# Minibinder substitutions against an HTH hxlR-type protein

The target was an HTH hxlR-type domain-containing protein from Lactobacillales.

Target sequence: MEKERCLRELALPLLGKWSIFIVLTLSEEEMYFAQLEREIGMISRKMLSQTLNDLIEIHIVYKKGESSTGQKTYYGLTPLGKSLLPHVYGLKNWMIANEEFLRKK

Starting binder: SNEERKRELLARLDVADEEAQELERRLDELEASGDPGDPEYQRERATIQARLASAFLSMVLAIAMFFN

Structure prediction before any mutation:
Amino acid sequence: MEKERCLRELALPLLGKWSIFIVLTLSEEEMYFAQLEREIGMISRKMLSQTLNDLIEIHIVYKKGESSTGQKTYYGLTPLGKSLLPHVYGLKNWMIANEEFLRKK
Amino acid sequence: SNEERKRELLARLDVADEEAQELERRLDELEASGDPGDPEYQRERATIQARLASAFLSMVLAIAMFFN
């Protein structure tokens, strides 16, 4: 019970409206902020920034580079963040593979 | 269009997100005042947790379907 509550609180950043959307957008490559804003669309800069910071705090997303050196800042998935991808697609793929049986009635 | 599909996705996500936030509030209140030894408390807690999981899975599935 206490263990479940602690895990639930750790997972809260993943439960946000944009969290999984951002994770899937970053699945193929690193992107800087403006790229993410453009690729996702319909998200405010405030919300994008807030969600990215939340995902960084739980080690799903990383921030790379530093503007002070002229180097562009990119966001990407950590190894932990990448490990989430098979589970997201696995749920979808399982539903498709079993559609015939799930429709039975 | 892709923009129309995205708007429909976001509307669906809003509904699920609102339900999840309400369920989280109810769970916090139950856990703050409930008696863990009471079988009714355990049933209500399990029900709320199951609905939270369902809301989350619904959002994840909808997003995954949008990308493919």

All structures and binding outcomes here came from computation, and none from experiment.

## Design 1: L10A and F65 in place of M65

Predicted affinity rose when the starting binder received L10A and M65F. In helix 1, L10 had rested against target W18 and M42. The smaller alanine kept only W18, which binder L13 now reached as well. In helix 2, F65 retained the methionine's contact with target K92 and added I96. The ring may have covered more nonpolar surface, but neither substitution could be credited alone. This design became the parent.

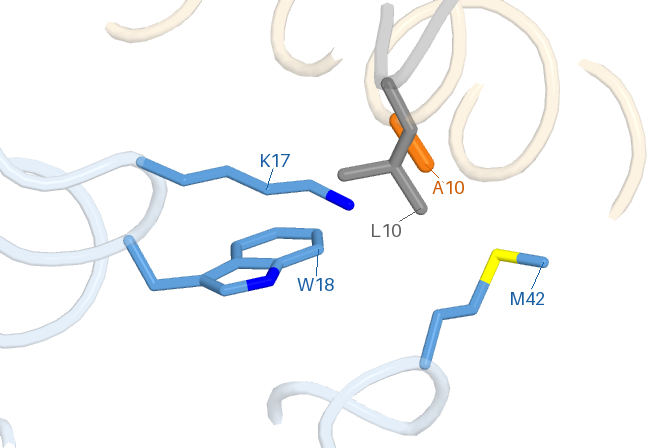
Binder L10A beside target K17, W18 and M42, with the old side chain in gray, the new one in orange and target residues in blue. Here and below, any dashes link polar atoms that lie close in one sampled model; the text follows the consensus of the predictions, so the two can differ.

## Design 2: D14N and D28A

With D14N and D28A, the design was far less likely to bind, by the model. Both removed negative charges from helix 1, where D14 had formed a salt bridge with target K17 and D28 another with target R8. The variant could not be placed reliably on the target. Loss of charge pairing was a plausible cause, though either bridge might have mattered more. The parent was kept.

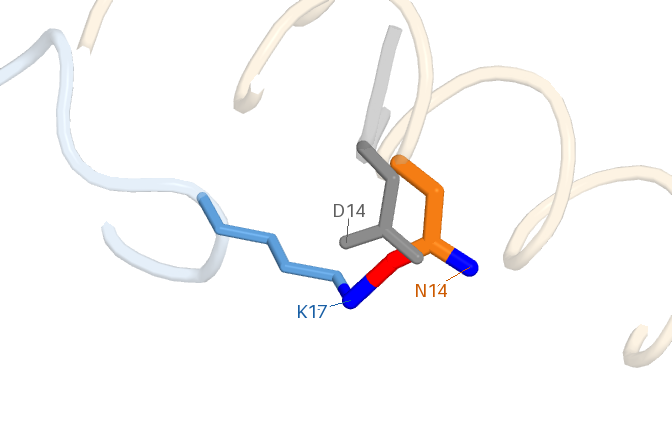
Binder D14N with target K17.

## Design 3: F66M

The single substitution F66M sharply lowered predicted affinity. Near the end of helix 2, the parent's F66 lay against target F21, and the variant had no dependable bound structure. Methionine is also hydrophobic, so the result suggested that this site depended on the flat, rigid face of an aromatic ring. F66 stayed.

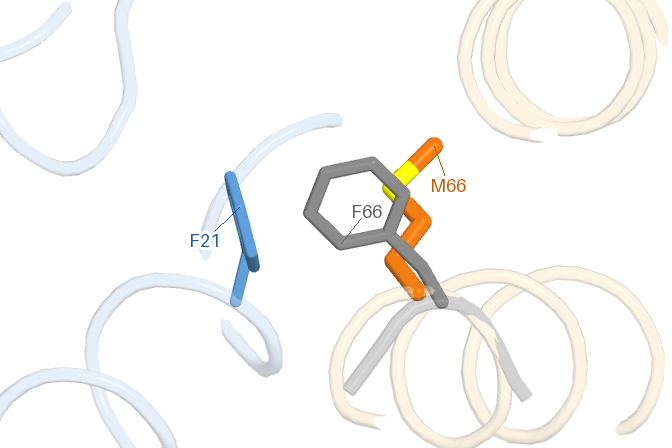
Binder F66M next to target F21.

## Design 4: A64L and F65M

Together, A64L and F65M were expected to hurt. In the parent's helix 2, A64 touched target Y89 and K92 and made a backbone hydrogen bond to K92, while F65 met target K92 and I96. The variant's placement was uncertain. Leucine may have crowded a close approach to the target, or methionine may have replaced the ring poorly. Neither was carried forward.

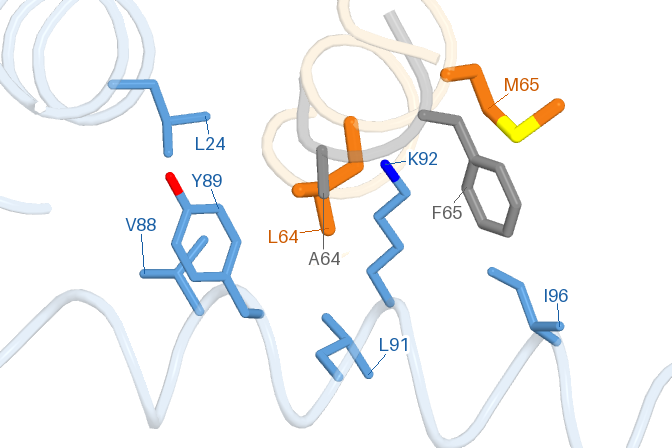
Binder A64L and F65M among target V88, Y89, K92 and I96.

## Design 5: A64Y and F66L

Predicted affinity fell steeply with A64Y and F66L. The pair put a large ring where binder A64 had fitted against target Y89 and K92, and removed the ring that had met target F21. No trustworthy complex emerged. Crowding at position 64 and lost aromatic packing at 66 were both consistent with the preceding designs, but their shares could not be separated. The parent was unchanged.

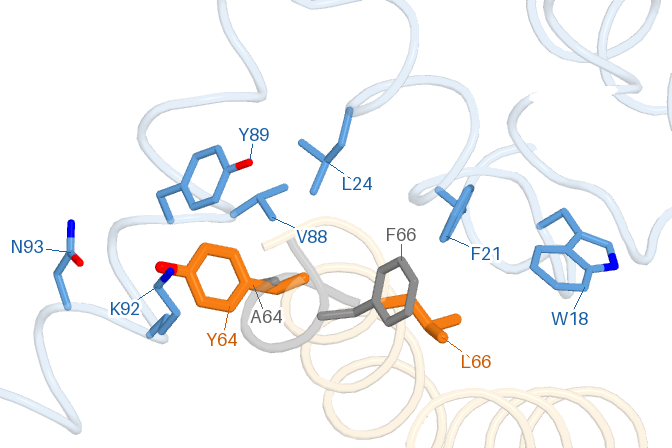
Binder A64Y and F66L, overlaid on the parent's pose, near target F21, Y89 and K92.

## Design 6: D14L and I63V

The model rated the design carrying D14L and I63V much less likely to bind. Leucine could not reproduce the salt bridge from binder D14 to target K17, and valine shortened a helix 2 side chain that had touched target I20, F21 and L24. The new contacts could not be read with confidence. A second large drop involving D14 pointed toward its charge, although again another substitution came with it. Both were dropped.

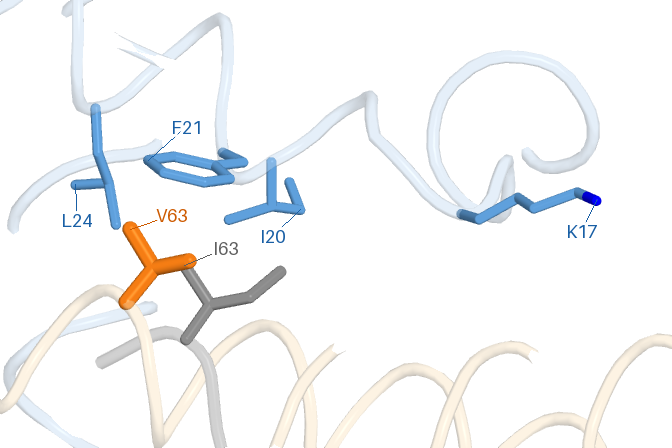
Binder I63V facing target K17, I20, F21 and L24.

## Design 7: Q49L and F56Q

Q49L and F56Q gave a higher predicted affinity than the parent. In helix 2, Q49 had only grazed target E4 and R8, whereas leucine settled against R8, presumably along the nonpolar stretch of that side chain. Q56 kept the contact that phenylalanine had made with target L15.

Elsewhere, binder L57 gained target L91, while binder L27, V60 and I63 lost target R8, V88 and L24, respectively. The helices may have shifted a little, and the gain could not be assigned to one substitution. Both passed into the new parent.

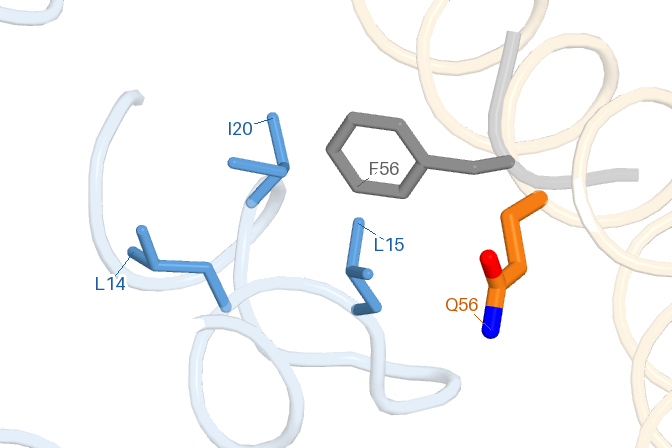
Binder F56Q alongside target L14, L15 and I20.

## Design 8: I63T

On its own, I63T was expected to help. Threonine sat against target I20 and F21, just as isoleucine had, so the contacts did not explain the gain. Threonine keeps isoleucine's branch near the backbone but is smaller and carries a hydroxyl. It may have fitted this part of helix 2 more comfortably, though no hydrogen bond to the target appeared. The design became the parent.

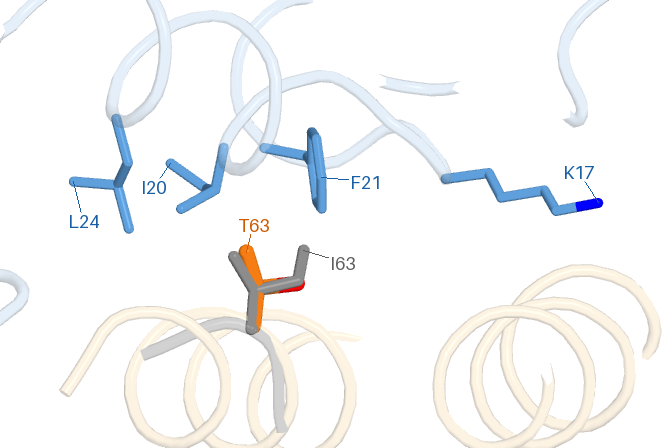
Binder I63T with target K17, I20, F21 and L24.

## Design 9: N2R and E24Q

Adding N2R and E24Q raised predicted affinity. At the start of helix 1, N2 had lacked a consistent partner, and the longer, positively charged arginine formed a salt bridge with target E39. Binder position 24 stayed peripheral, brushing target L12 before and R8 afterward. The bridge from binder R45 to target E4 disappeared. The new charge pair was a plausible source of the gain, but R2 was not tested alone. Both substitutions were carried forward.

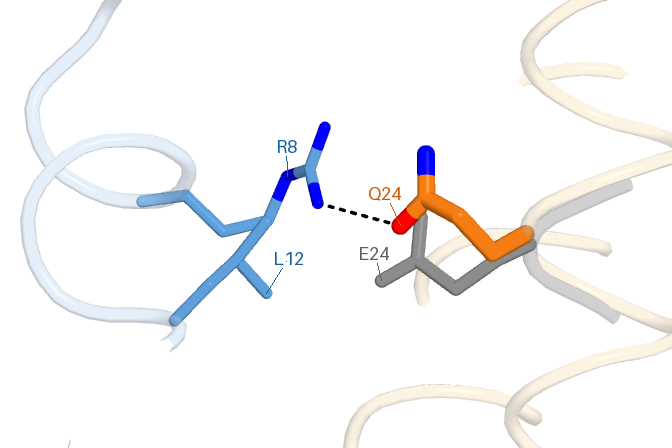
Binder E24Q near target R8 and L12.

## Design 10: A64L and F67L

Predicted affinity was far lower with A64L and F67L. In the binder's terminal loop, F67 had spanned target F21, L24 and T25 and made a backbone hydrogen bond to K92. L67 lost both T25 and that bond. Binder L64 kept the alanine's interactions with target K92 and added V88.

Binder M59 and N68 picked up target K17 and K92, respectively, but the bridge from binder R2 to target E39 broke. The added packing apparently could not make up for the losses, and the parent was retained.

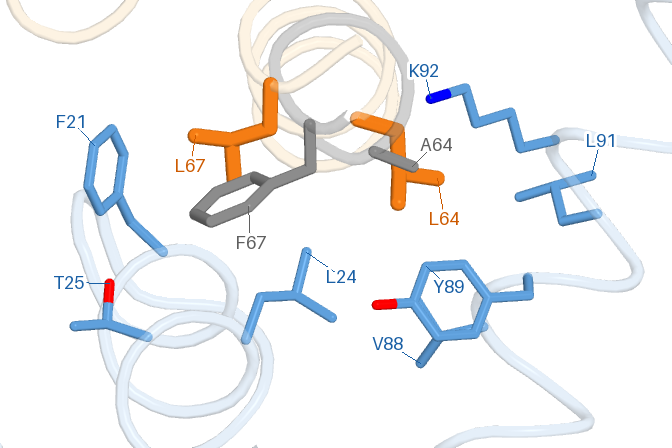
Binder F67L and A64L amid target F21, L24, T25, V88 and K92.

## Design 11: V60I

V60I left predicted affinity about the same. Either side chain at this helix 2 position contacted target I20, and the variant added a contact between binder K6 and target I40. The site seemed to have room for an extra methyl group without benefiting from it. The parent kept valine.

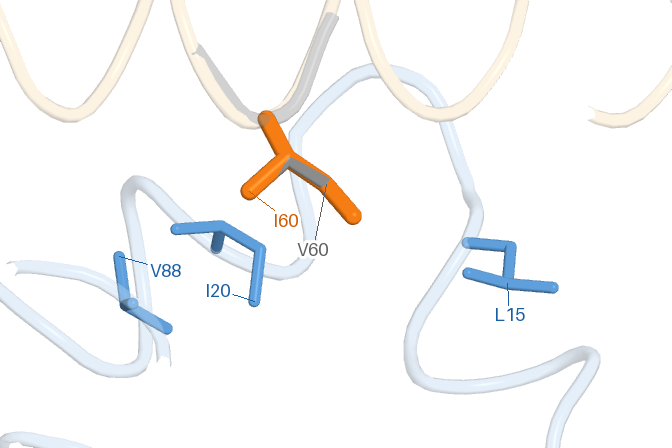
Binder V60I beside target L15, I20 and V88.

## Design 12: F65M

By the model, the F65M design was about as likely to bind as the parent. Methionine held on to target K92 and I96 but lost the ring's contact with M95. An aromatic side chain therefore looked optional here. This made A64L the likelier liability in design 4 and cautioned against crediting design 1 to M65F, although those designs had different parents. F65 was retained.

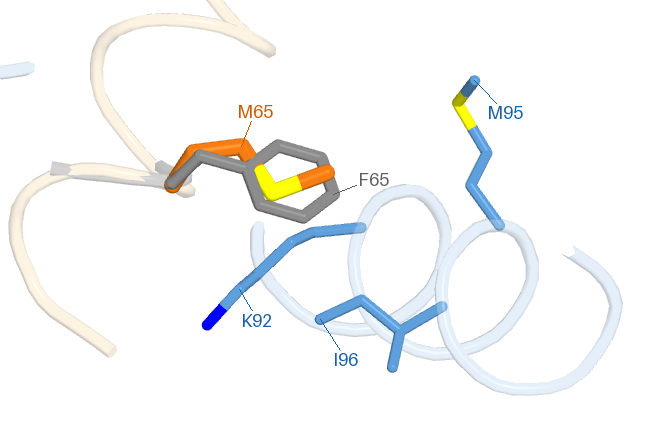
Binder F65M with target K92, M95 and I96.

## Design 13: L13F

A large fall in predicted affinity followed L13F. In helix 1, phenylalanine touched the same target residues as leucine, K17 and W18, and binder R45 even regained its salt bridge with target E4. The contacts thus offered no clear cause. Possibly the wider, stiffer ring fitted that surface less well. L13 stayed in the parent.

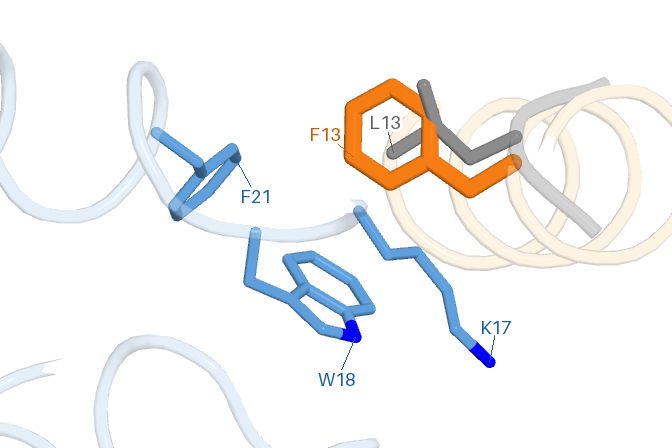
Binder L13F next to target K17, W18 and F21.

## Design 14: L27D and T63I

The combination of L27D and T63I was expected to hurt. In helix 1, L27 had made only glancing contact with target R8, and aspartate found no lasting partner despite its complementary charge. I63 met target I20 and F21 as threonine had, while binder V60 lost target I20.

Target R5 gained a salt bridge with binder E31 but also lay near binder R45, a potentially repulsive pairing. The decline agreed with the earlier preference for T63, though D27 may have contributed. Neither substitution was kept.

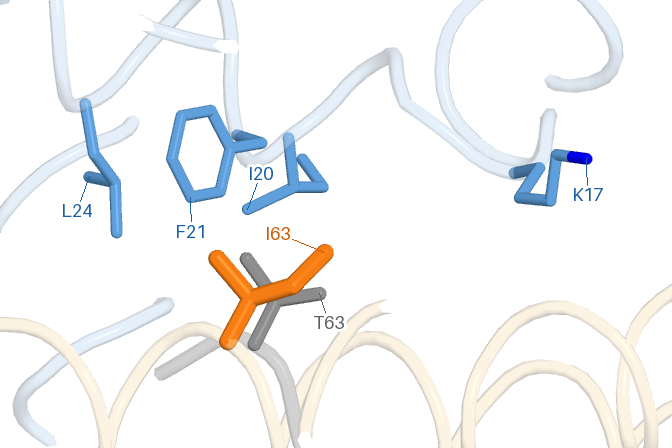
Binder T63I alongside target K17, I20, F21 and L24.

## Design 15: L13H and D14P

L13H with D14P made binding much less likely, according to the model. Histidine put a more polar ring where binder L13 had lain against target K17 and W18. Proline removed the charge that paired with target K17 and, lacking a backbone amide hydrogen, may also have distorted helix 1. Without a reliable bound structure, these explanations remained inferences. The parent stood.

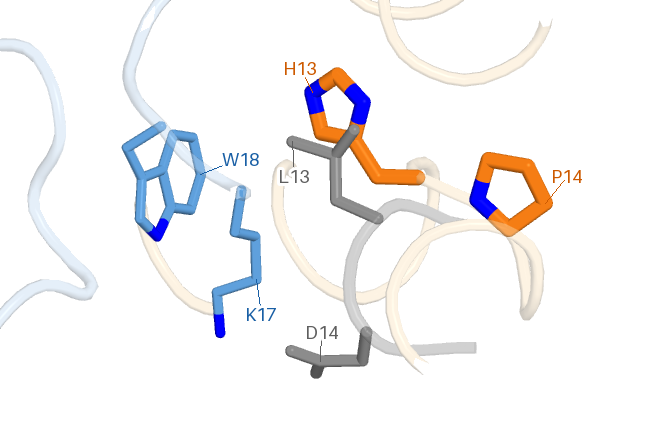
Binder L13H and D14P, superimposed on the parent's pose, with target K17 and W18.

## Design 16: V60I and F67I

Predicted affinity dropped sharply for V60I and F67I. Binder I60 still touched target I20. I67 kept target F21 and L24 but lost T25 and the backbone hydrogen bond to K92, just as L67 had. Since V60I alone had been neutral on this parent, F67I was the probable cause, suggesting that a smaller aliphatic side chain could not match the ring's reach. The pair was set aside.

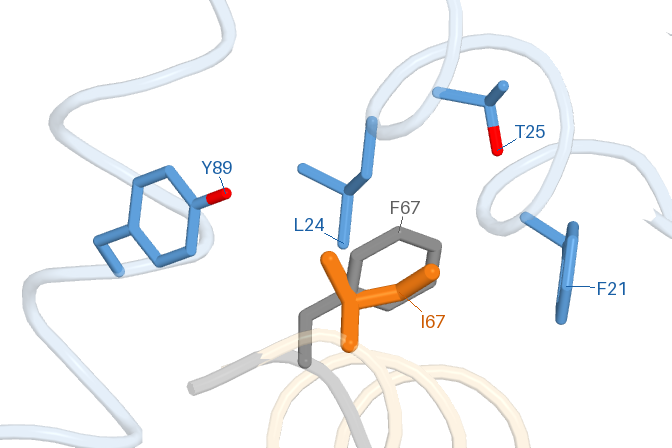
Binder F67I among target F21, L24, T25 and Y89.

## Design 17: R2N and L13Q

R2N and L13Q were expected to hurt greatly. Asparagine removed the positive charge that had paired with target E39, and glutamine brought a polar amide to the site where leucine had covered target K17 and W18. The model settled on no convincing arrangement of the complex. Either change could have loosened helix 1 from the target, and the parent was kept.

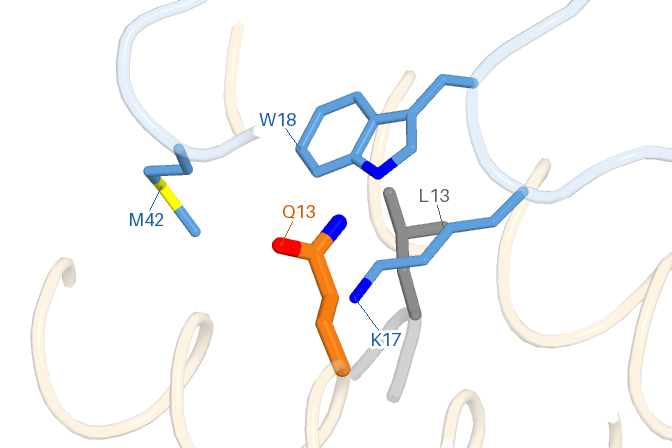
Binder L13Q near target K17, W18 and M42.

## The final design and what the predictions favored

Design 9 was the best overall, with far higher predicted affinity than the start and a confidently modelled interface. It carried N2R, L10A, E24Q, Q49L, F56Q, I63T and M65F.

Final binder: SREERKRELAARLDVADEEAQELQRRLDELEASGDPGDPEYQRERATILARLASAQLSMVLATAFFFN

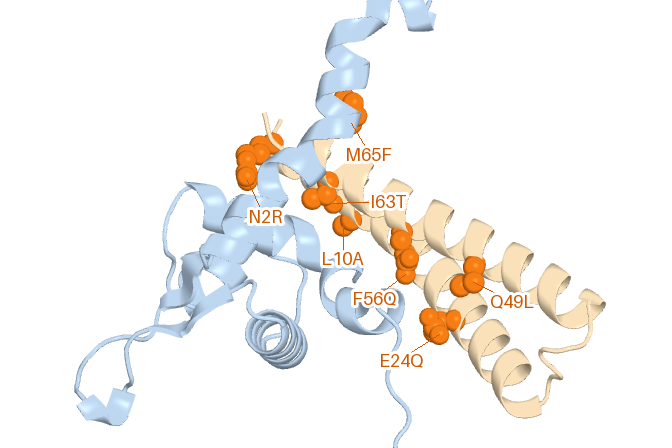
The final complex, with the target in pale blue, the binder in pale orange and side chains that differ from the start as orange spheres.

Along binder helix 1, the predictions favored leucine at 13 against target K17 and W18, aspartate at 14 paired with target K17, and arginine at 2 reaching target E39. The evidence for both charges came only from paired substitutions. Alanine sufficed at binder position 10, beside target W18 and M42.

At the binder's C-terminal end, they favored phenylalanines at 66 and 67 around target F21, with F67 extending to target L24 and T25. Small side chains suited the nearby positions: threonine at 63 against target I20 and F21, and alanine at 64 against target K92. Binder position 60 accepted valine or isoleucine, and 65 accepted phenylalanine or methionine. Earlier in helix 2, L49 and Q56 were favored as a pair, meeting target R8 and L15.

The predictions argued against replacing either ring at binder positions 66 and 67 or putting phenylalanine at 13. With less certainty, because the changes came in pairs, they also argued against a polar residue at 13, loss of the negative charge at 14 and added bulk at 64.